# Fitting a helical minibinder to a PspA-associated domain

The binder covers a mixed surface on a PspA-associated domain-containing protein from Propionibacteriaceae: a hydrophobic loop, nearby strands, and an acidic helix carrying a tryptophan. All structures and binding outcomes here are predictions from modelled interfaces, not measurements.

Target sequence: MIVRIVGLGQWRIPDQLVKPLNVLDDLVMRAVDNRDDESLADLLSEMADLVKESGVALSDEPVVLSDLMIPNPTTSLDEVAEWLQESRKEDGLIPG

Starting binder, 92 residues: SEEIMNLLKQLAETSSVEIAKALLRRAIKGVVELPLTAAEAKEALFLNLKVARKWKEQHPEDEELIRLFLKAEFLLYRRVKREQRREEEARQ

In silico complex, binder last:
Amino acid sequence: MIVRIVGLGQWRIPDQLVKPLNVLDDLVMRAVDNRDDESLADLLSEMADLVKESGVALSDEPVVLSDLMIPNPTTSLDEVAEWLQESRKEDGLIPG
Amino acid sequence: SEEIMNLLKQLAETSSVEIAKALLRRAIKGVVELPLTAAEAKEALFLNLKVARKWKEQHPEDEELIRLFLKAEFLLYRRVKREQRREEEARQ
Repeated sequence: MIVRIVGLGQWRIPDQLVKPLNVLDDLVMRAVDNRDDESLADLLSEMADLVKESGVALSDEPVVLSDLMIPNPTTSLDEVAEWLQESRKEDGLIPG
Repeated sequence: SEEIMNLLKQLAETSSVEIAKALLRRAIKGVVELPLTAAEAKEALFLNLKVARKWKEQHPEDEELIRLFLKAEFLLYRRVKREQRREEEARQ
């Protein structure tokens, strides 16, 4: 499967990582709801590390649609909350 | 819609950072508010990725411009997935 990290690029990862990524996504959503800045930053870093350590970086030529997308670990809680609110009616960071 | 694609094309053609920010803010508003098919949103996402790479190379220190491109990338991707799901559900 292919995961895009916003602003950084995309990686091909083993499909078995979908479940761990979904667990992390649920925790991200809880951190946003609780306005827990520190947990959010740690969780986004953990998601990015998992993708980068387990995956193979892909070229953007050709550009392909990723199966999943996660925010850049530098994205603040206010930004994540705003971006999720503006794209309302989506579940978590992984819409599928 | 053609409006978002036209804004992103103008963004690719201008050299003014201030005009680029204005165009990108308008494109972002369109991604939230305008009707789009999954195909249209996907085309806009891919154009945004190409245009963002150009602007990041030319203006790596403009944090506001970079954050606007990240926001556009995030919202376009979610719009693609939302419209794909809606179109699949409409077909059964």

Binder helix 4 supplies most of the starting contacts, while helix 3 meets target R4 and the V63–L65 loop. Each round makes replacements in the working design, meaning the best binder so far, and is compared with it.

## Helices 3 and 4 on the hydrophobic surface

Round 1 combines L70T, F74E and K81I. For this variant, the predicted strength of binding shrinks sharply. In the working design, L70 rests on target V6, F74 on target W83, L84 and L93, and K81 on target P95. The variant has no reliable placement. Putting a carboxylate into the hydrophobic site of binder F74 is a plausible cause, though the three effects cannot be separated.

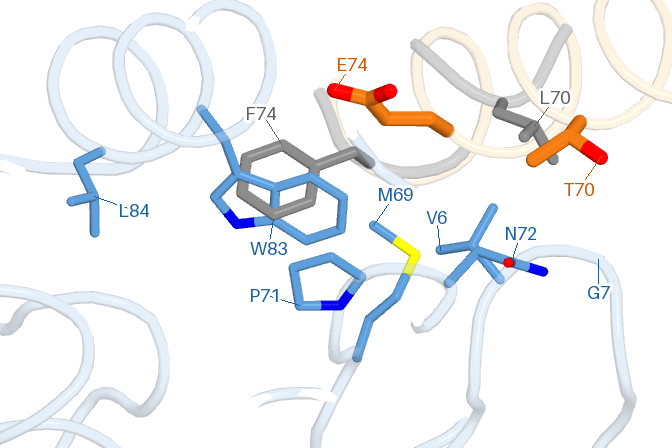
F74E and L70T near target V6, M69, W83 and L84, with old side chains gray, new ones orange and target residues blue. Here and below, any dashes link polar atoms that lie close in one sampled model; the discussion ignores those that don't recur across predictions.

Round 2 brings F46S, L49F and L70I. With these, the binder is predicted to hold the target far less firmly, and its position becomes uncertain. Binder F46 originally covers target V63, V64 and L65, which a small, polar serine would struggle to do. The other replacements reshape side chains facing target R4 and V6 and may add to the cost.

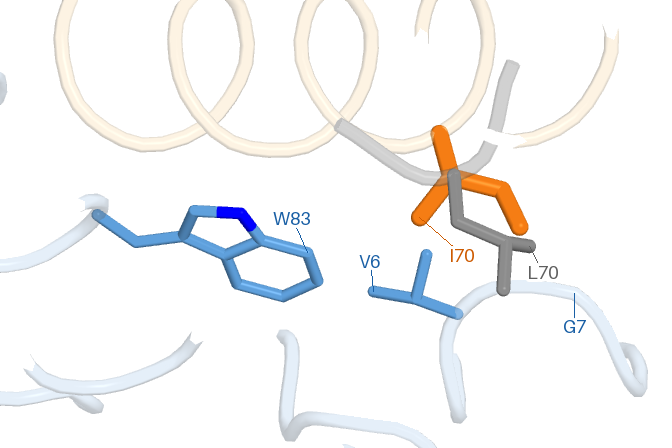
L70I beside target V6, G7 and W83.

In round 3, F46Q, F74L and Y77K are expected to lower affinity greatly. Three aromatic rings go at once, and no dependable pose emerges. Binder Y77 normally lies against target L65, L68, M69 and P95 and hydrogen bonds to the target backbone at S66, D67 and L68. A flexible lysine probably cannot imitate that flat ring and precisely held hydroxyl.

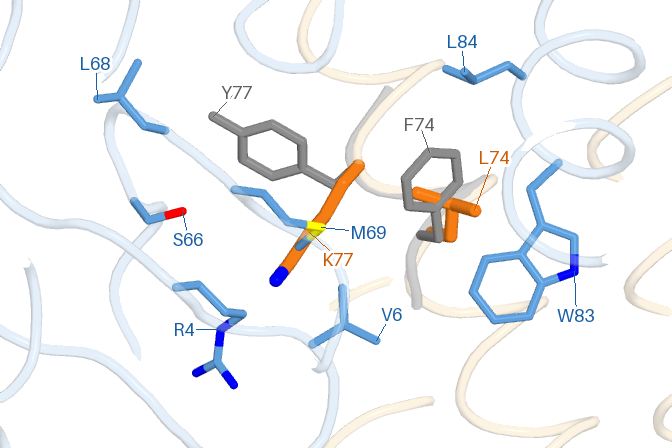
Y77K and F74L laid onto the working design's pose, near target S66, L68, M69 and W83.

Round 4 tries F46H, L49E and R67Q. Computed binding strength falls steeply. Glutamine cannot keep binder R67's salt bridge to target E79, and histidine offers the hydrophobic loop a more polar ring. Binder E49 could in principle pair with target R4, but the complex is too uncertain to tell. The start remains the working design.

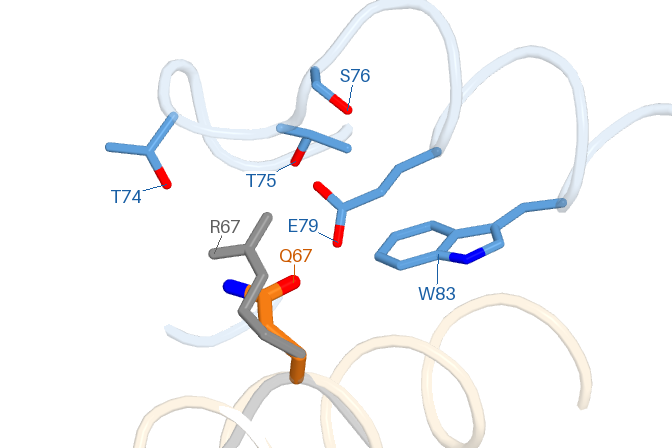
R67Q laid onto the working design's pose, near target T74, E79 and W83.

## Around target S87

Round 5 pairs V32R with R78K. With both, the modelled binder holds the target less firmly. Binder K78 keeps arginine's contacts with target S87 but loses the hydrogen bond to the target's G92 backbone. Binder R32 gains salt bridges to target E82 and E86, while binder K71 loses its bridge to E86 and its packing on target W83. The added charge may simply compete for partners already in use.

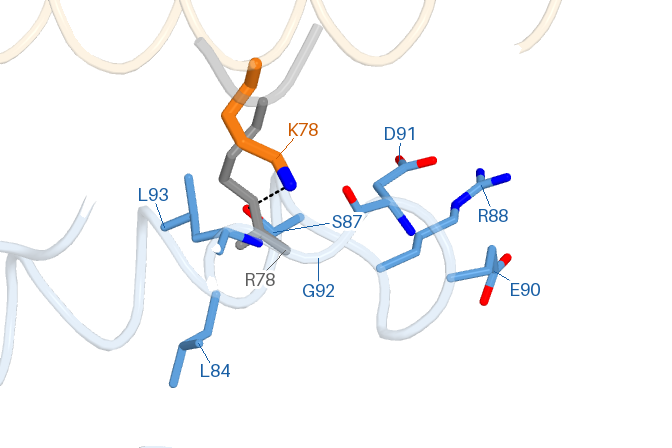
R78K beside target S87, G92 and L93.

In round 6, F46G, R78M and R82M are expected to lower affinity. The methionines find nonpolar contacts, M78 with target M69 and S87, and M82 with target L93. However, binder R78's hydrogen bonds disappear, G46 hardly reaches target V63, and binder Y77 loses part of its hold on the target's L65–L68 stretch. The new packing apparently cannot cover those losses, and neither this variant nor the previous one is kept.

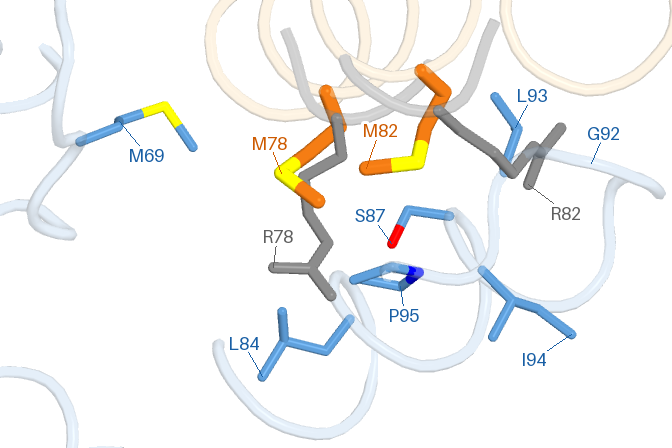
R78M and R82M near target M69, S87 and L93.

## From target R4 across to the acidic helix

Round 7 changes only L49V. For this variant, the predicted strength of binding grows. The shorter valine only grazes target R4, where leucine made real contact. Elsewhere, binder K50 gains target V63 and binder L70 gains target N72 and W83, although binder Y77 leaves target P95. The local contact does not explain the gain, so a small resettling of the helices may be responsible. V49 enters the working design.

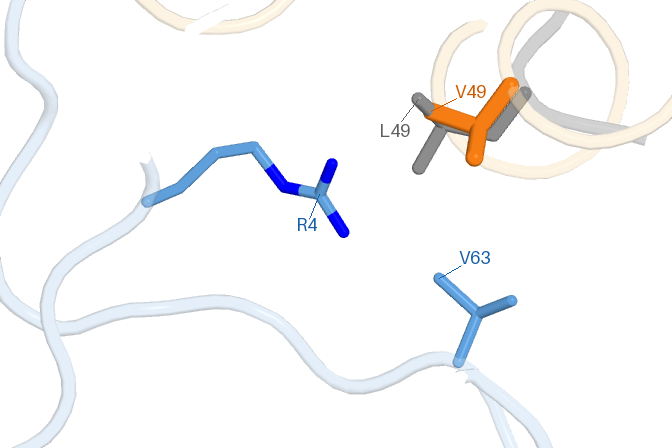
L49V beside target R4 and V63.

Round 8 combines K71A, F74L and Y77S. With these, the binder is predicted to hold on far less firmly. It adopts a different pose, in which A71 and L74 have no lasting partners and S77 hydrogen bonds to target R4. Binder K71's salt bridges and both rings' packing are gone, suggesting that these side chains together help set the orientation.

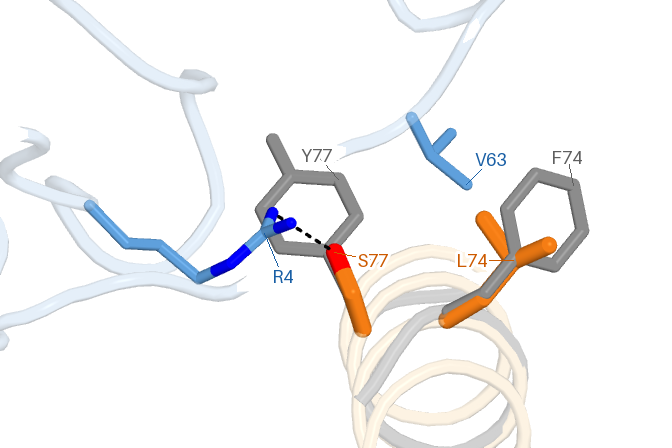
Y77S and F74L near target R4 and V63, with the old binder laid onto the new pose.

In round 9, K71M and R86Y are expected to lower affinity greatly. Binder M71 still lies against target E82 and W83, but cannot form lysine's salt bridges to target E82 and E86. Binder Y86 finds no stable partner, where arginine only brushed target E90. Lost charge pairing is the likelier explanation, although K71M is not tested alone.

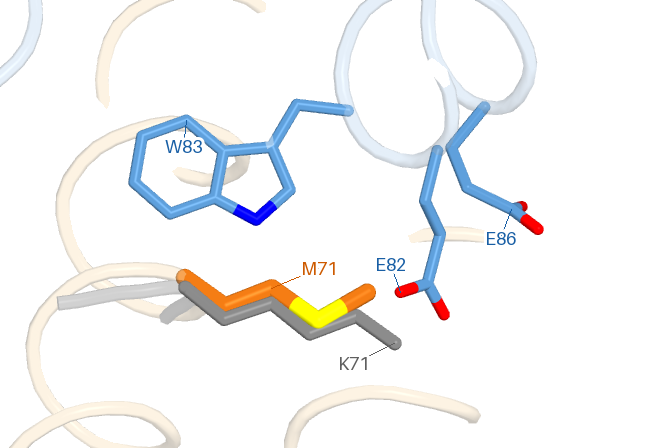
K71M beside target E82, W83 and E86.

Round 10 tries R78N by itself. Here the predicted strength of binding shrinks. Asparagine touches target S87 and K89, but gives up arginine's hydrogen bonds to target S87 and G92 and its packing on target M69. Binder F74 also slips off target M69 and L84. This position seems to need arginine's long reach and branched, hydrogen-bonding tip.

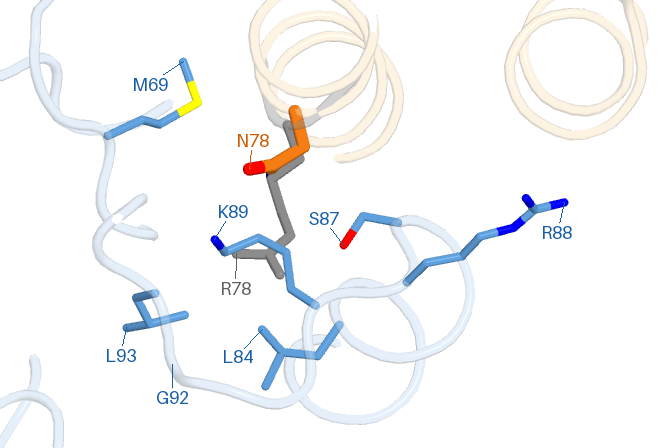
R78N among target M69, S87, K89 and G92.

Round 11 pairs E73L with R78E. With both, the modelled binder holds the target much less firmly, and it cannot be placed with confidence. Leucine cannot reproduce binder E73's salt bridge to target R4 or its hydrogen bond to the target's G7 backbone. Binder E78 also brings negative charge near target D91, which may be repulsive. The working design still carries only L49V.

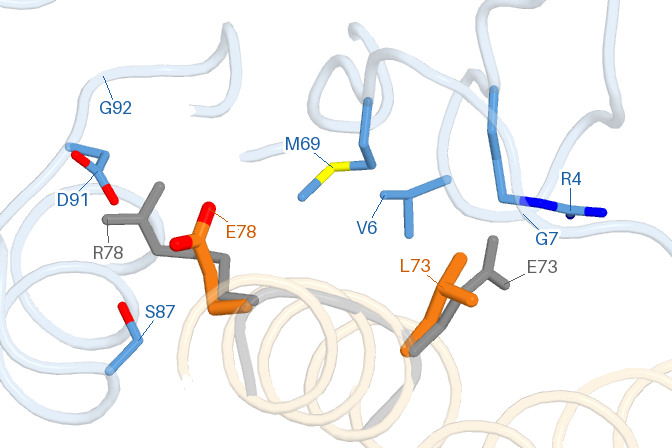
R78E and E73L laid onto the working design's pose, near target R4, G7, S87 and D91.

## The patches at target L65 and V6

In round 12, L45Y and V49L are expected to raise affinity. Binder L45 scarcely reaches target L65, whereas the larger tyrosine lies across both L65 and M69. The restored binder L49 meets target R4 and V63, and binder R53 gains a salt bridge to target E61. Since leucine ranks below valine in round 7, the tyrosine or its pairing with leucine probably drives the gain. Both replacements carry forward.

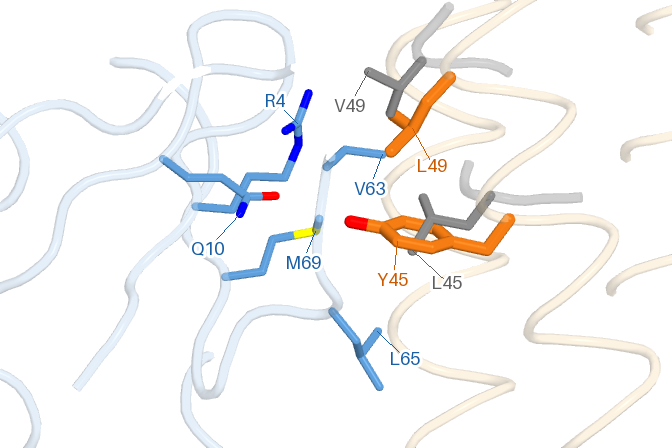
L45Y and V49L near target R4, V63, L65 and M69.

Round 13 brings E2R, I19R and L70Y. For this variant, computed binding strength grows. Binder Y70 keeps leucine's contacts with target V6 and W83 and adds target G7, whose lack of a side chain lets a ring approach the backbone. Binder positions 2 and 19 have no steady partner before or after. That points toward the tyrosine, though the arginines might help through long-range attraction to an acidic target. All three join the working design.

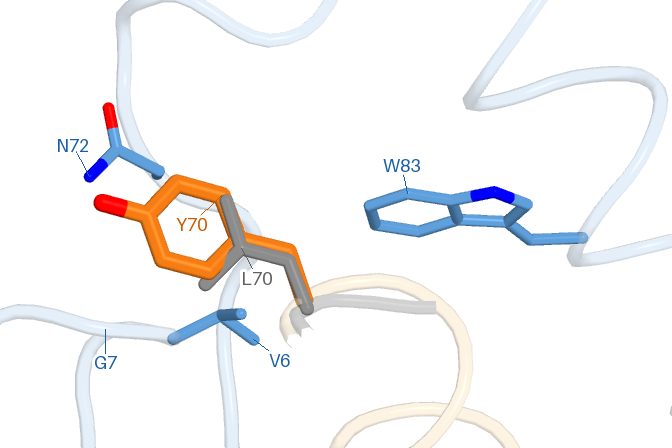
L70Y beside target V6, G7, N72 and W83.

## The rim of the interface

Round 14 tests R82E. With it, the binder is predicted to hold the target about as firmly. Binder R82 leans on target R88 despite their like charges. Glutamate removes that repulsion but only skims target K89, and binder R85 loses its salt bridge to target D91. These effects may cancel, and R82 stays.

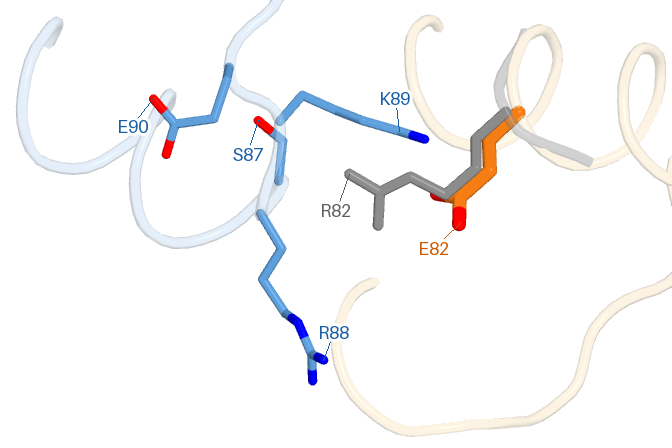
R82E near target R88, K89 and E90.

In round 15, Q58E is expected to leave affinity essentially intact. Neither side chain makes lasting contact with the target from this spot on helix 3, so there is presumably little to gain or lose. The working design keeps Q58.

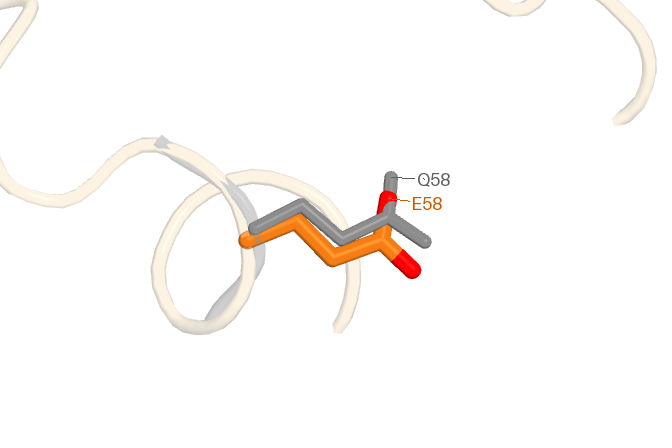
Q58E, with no target residue close enough to draw.

Round 16 tries R82W. For this variant, the predicted strength of binding persists. Tryptophan rests on target K89 in place of arginine's contact with target R88. An acid, a base and a large aromatic all fare similarly, which suggests a tolerant edge position. The replacement is not adopted.

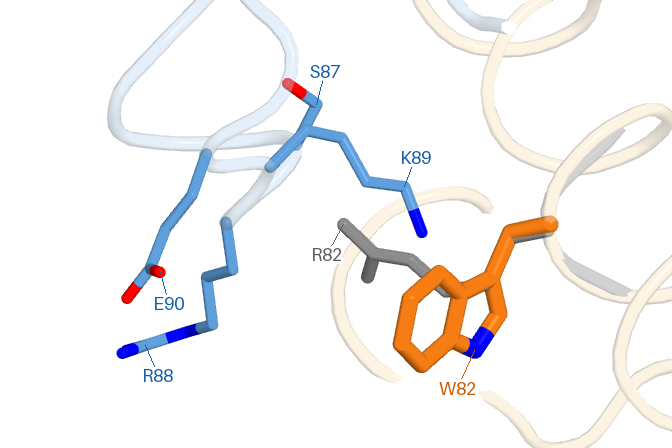
R82W near target S87, R88 and K89.

## Either side of target W83

Round 17 combines V32Y, K56R and K71M. With these, the modelled binder holds the target less firmly. Binder M71 again forfeits the salt bridges to target E82 and E86, which binder Y32 only brushes. Binder R56 loses lysine's hydrogen bond to the target's G7 backbone, and binder L75 lifts off target W83, E86 and S87. This fits a need for charge at position 71, although the other replacements may contribute.

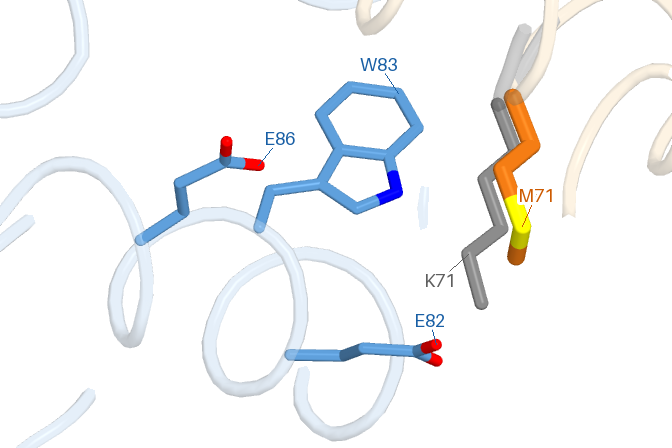
K71M near target E82, W83 and E86.

In round 18, K42E, Y70M and R82Y are expected to leave affinity about where it is. Binder E42 largely lets go of target L65, while M70 keeps target V6 and G7 and trades W83 for N72. Binder Y82 hydrogen bonds to the target's G92 backbone and rests on its L93 and I94. Gains and losses appear to balance, and the working design stands.

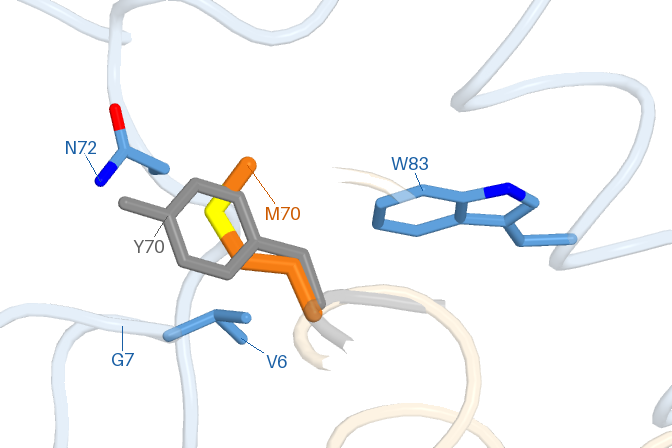
Y70M beside target V6, G7, N72 and W83.

## What the whole surface asks for

The best design is the round 13 variant, predicted to bind far better than the start. It differs by E2R, I19R, L45Y and L70Y.

Final sequence: SREIMNLLKQLAETSSVERAKALLRRAIKGVVELPLTAAEAKEAYFLNLKVARKWKEQHPEDEELIRLFYKAEFLLYRRVKREQRREEEARQ

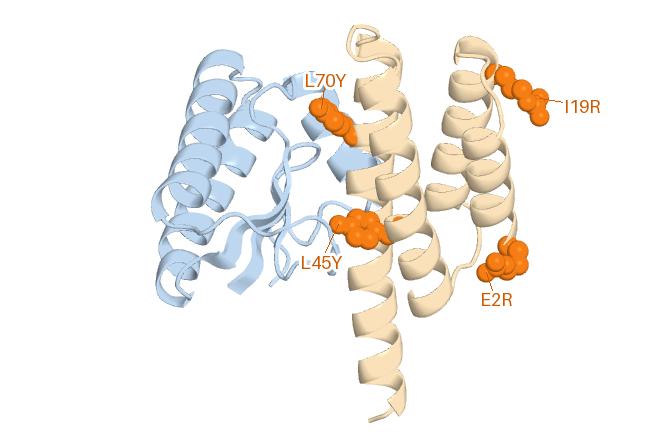
The final complex, with the target pale blue, the binder pale orange and side chains that differ from the start as orange spheres.

The predictions favor an aromatic binding face: binder Y45 and F46 over the target's V63–L65 loop, F74 against target M69, W83 and L93, and Y77 bonded to the target's S66–L68 backbone. Binder position 70 appears to suit tyrosine, or perhaps methionine, reaching target V6 and G7. Position 49 takes valine or leucine, depending on context. Most of this evidence comes from combined replacements, so individual contributions are inferred.

Around that face, they favor binder E73 opposite target R4, K71 opposite target E82 and E86, and R78 reaching target S87 and G92. Of these three, only R78 is tested alone. Binder positions 58 and 82 tolerate the single replacements tried. The changes to avoid, on these predictions, are making the central aromatics small or polar, neutralizing K71, and trading away R78's reach and hydrogen bonds.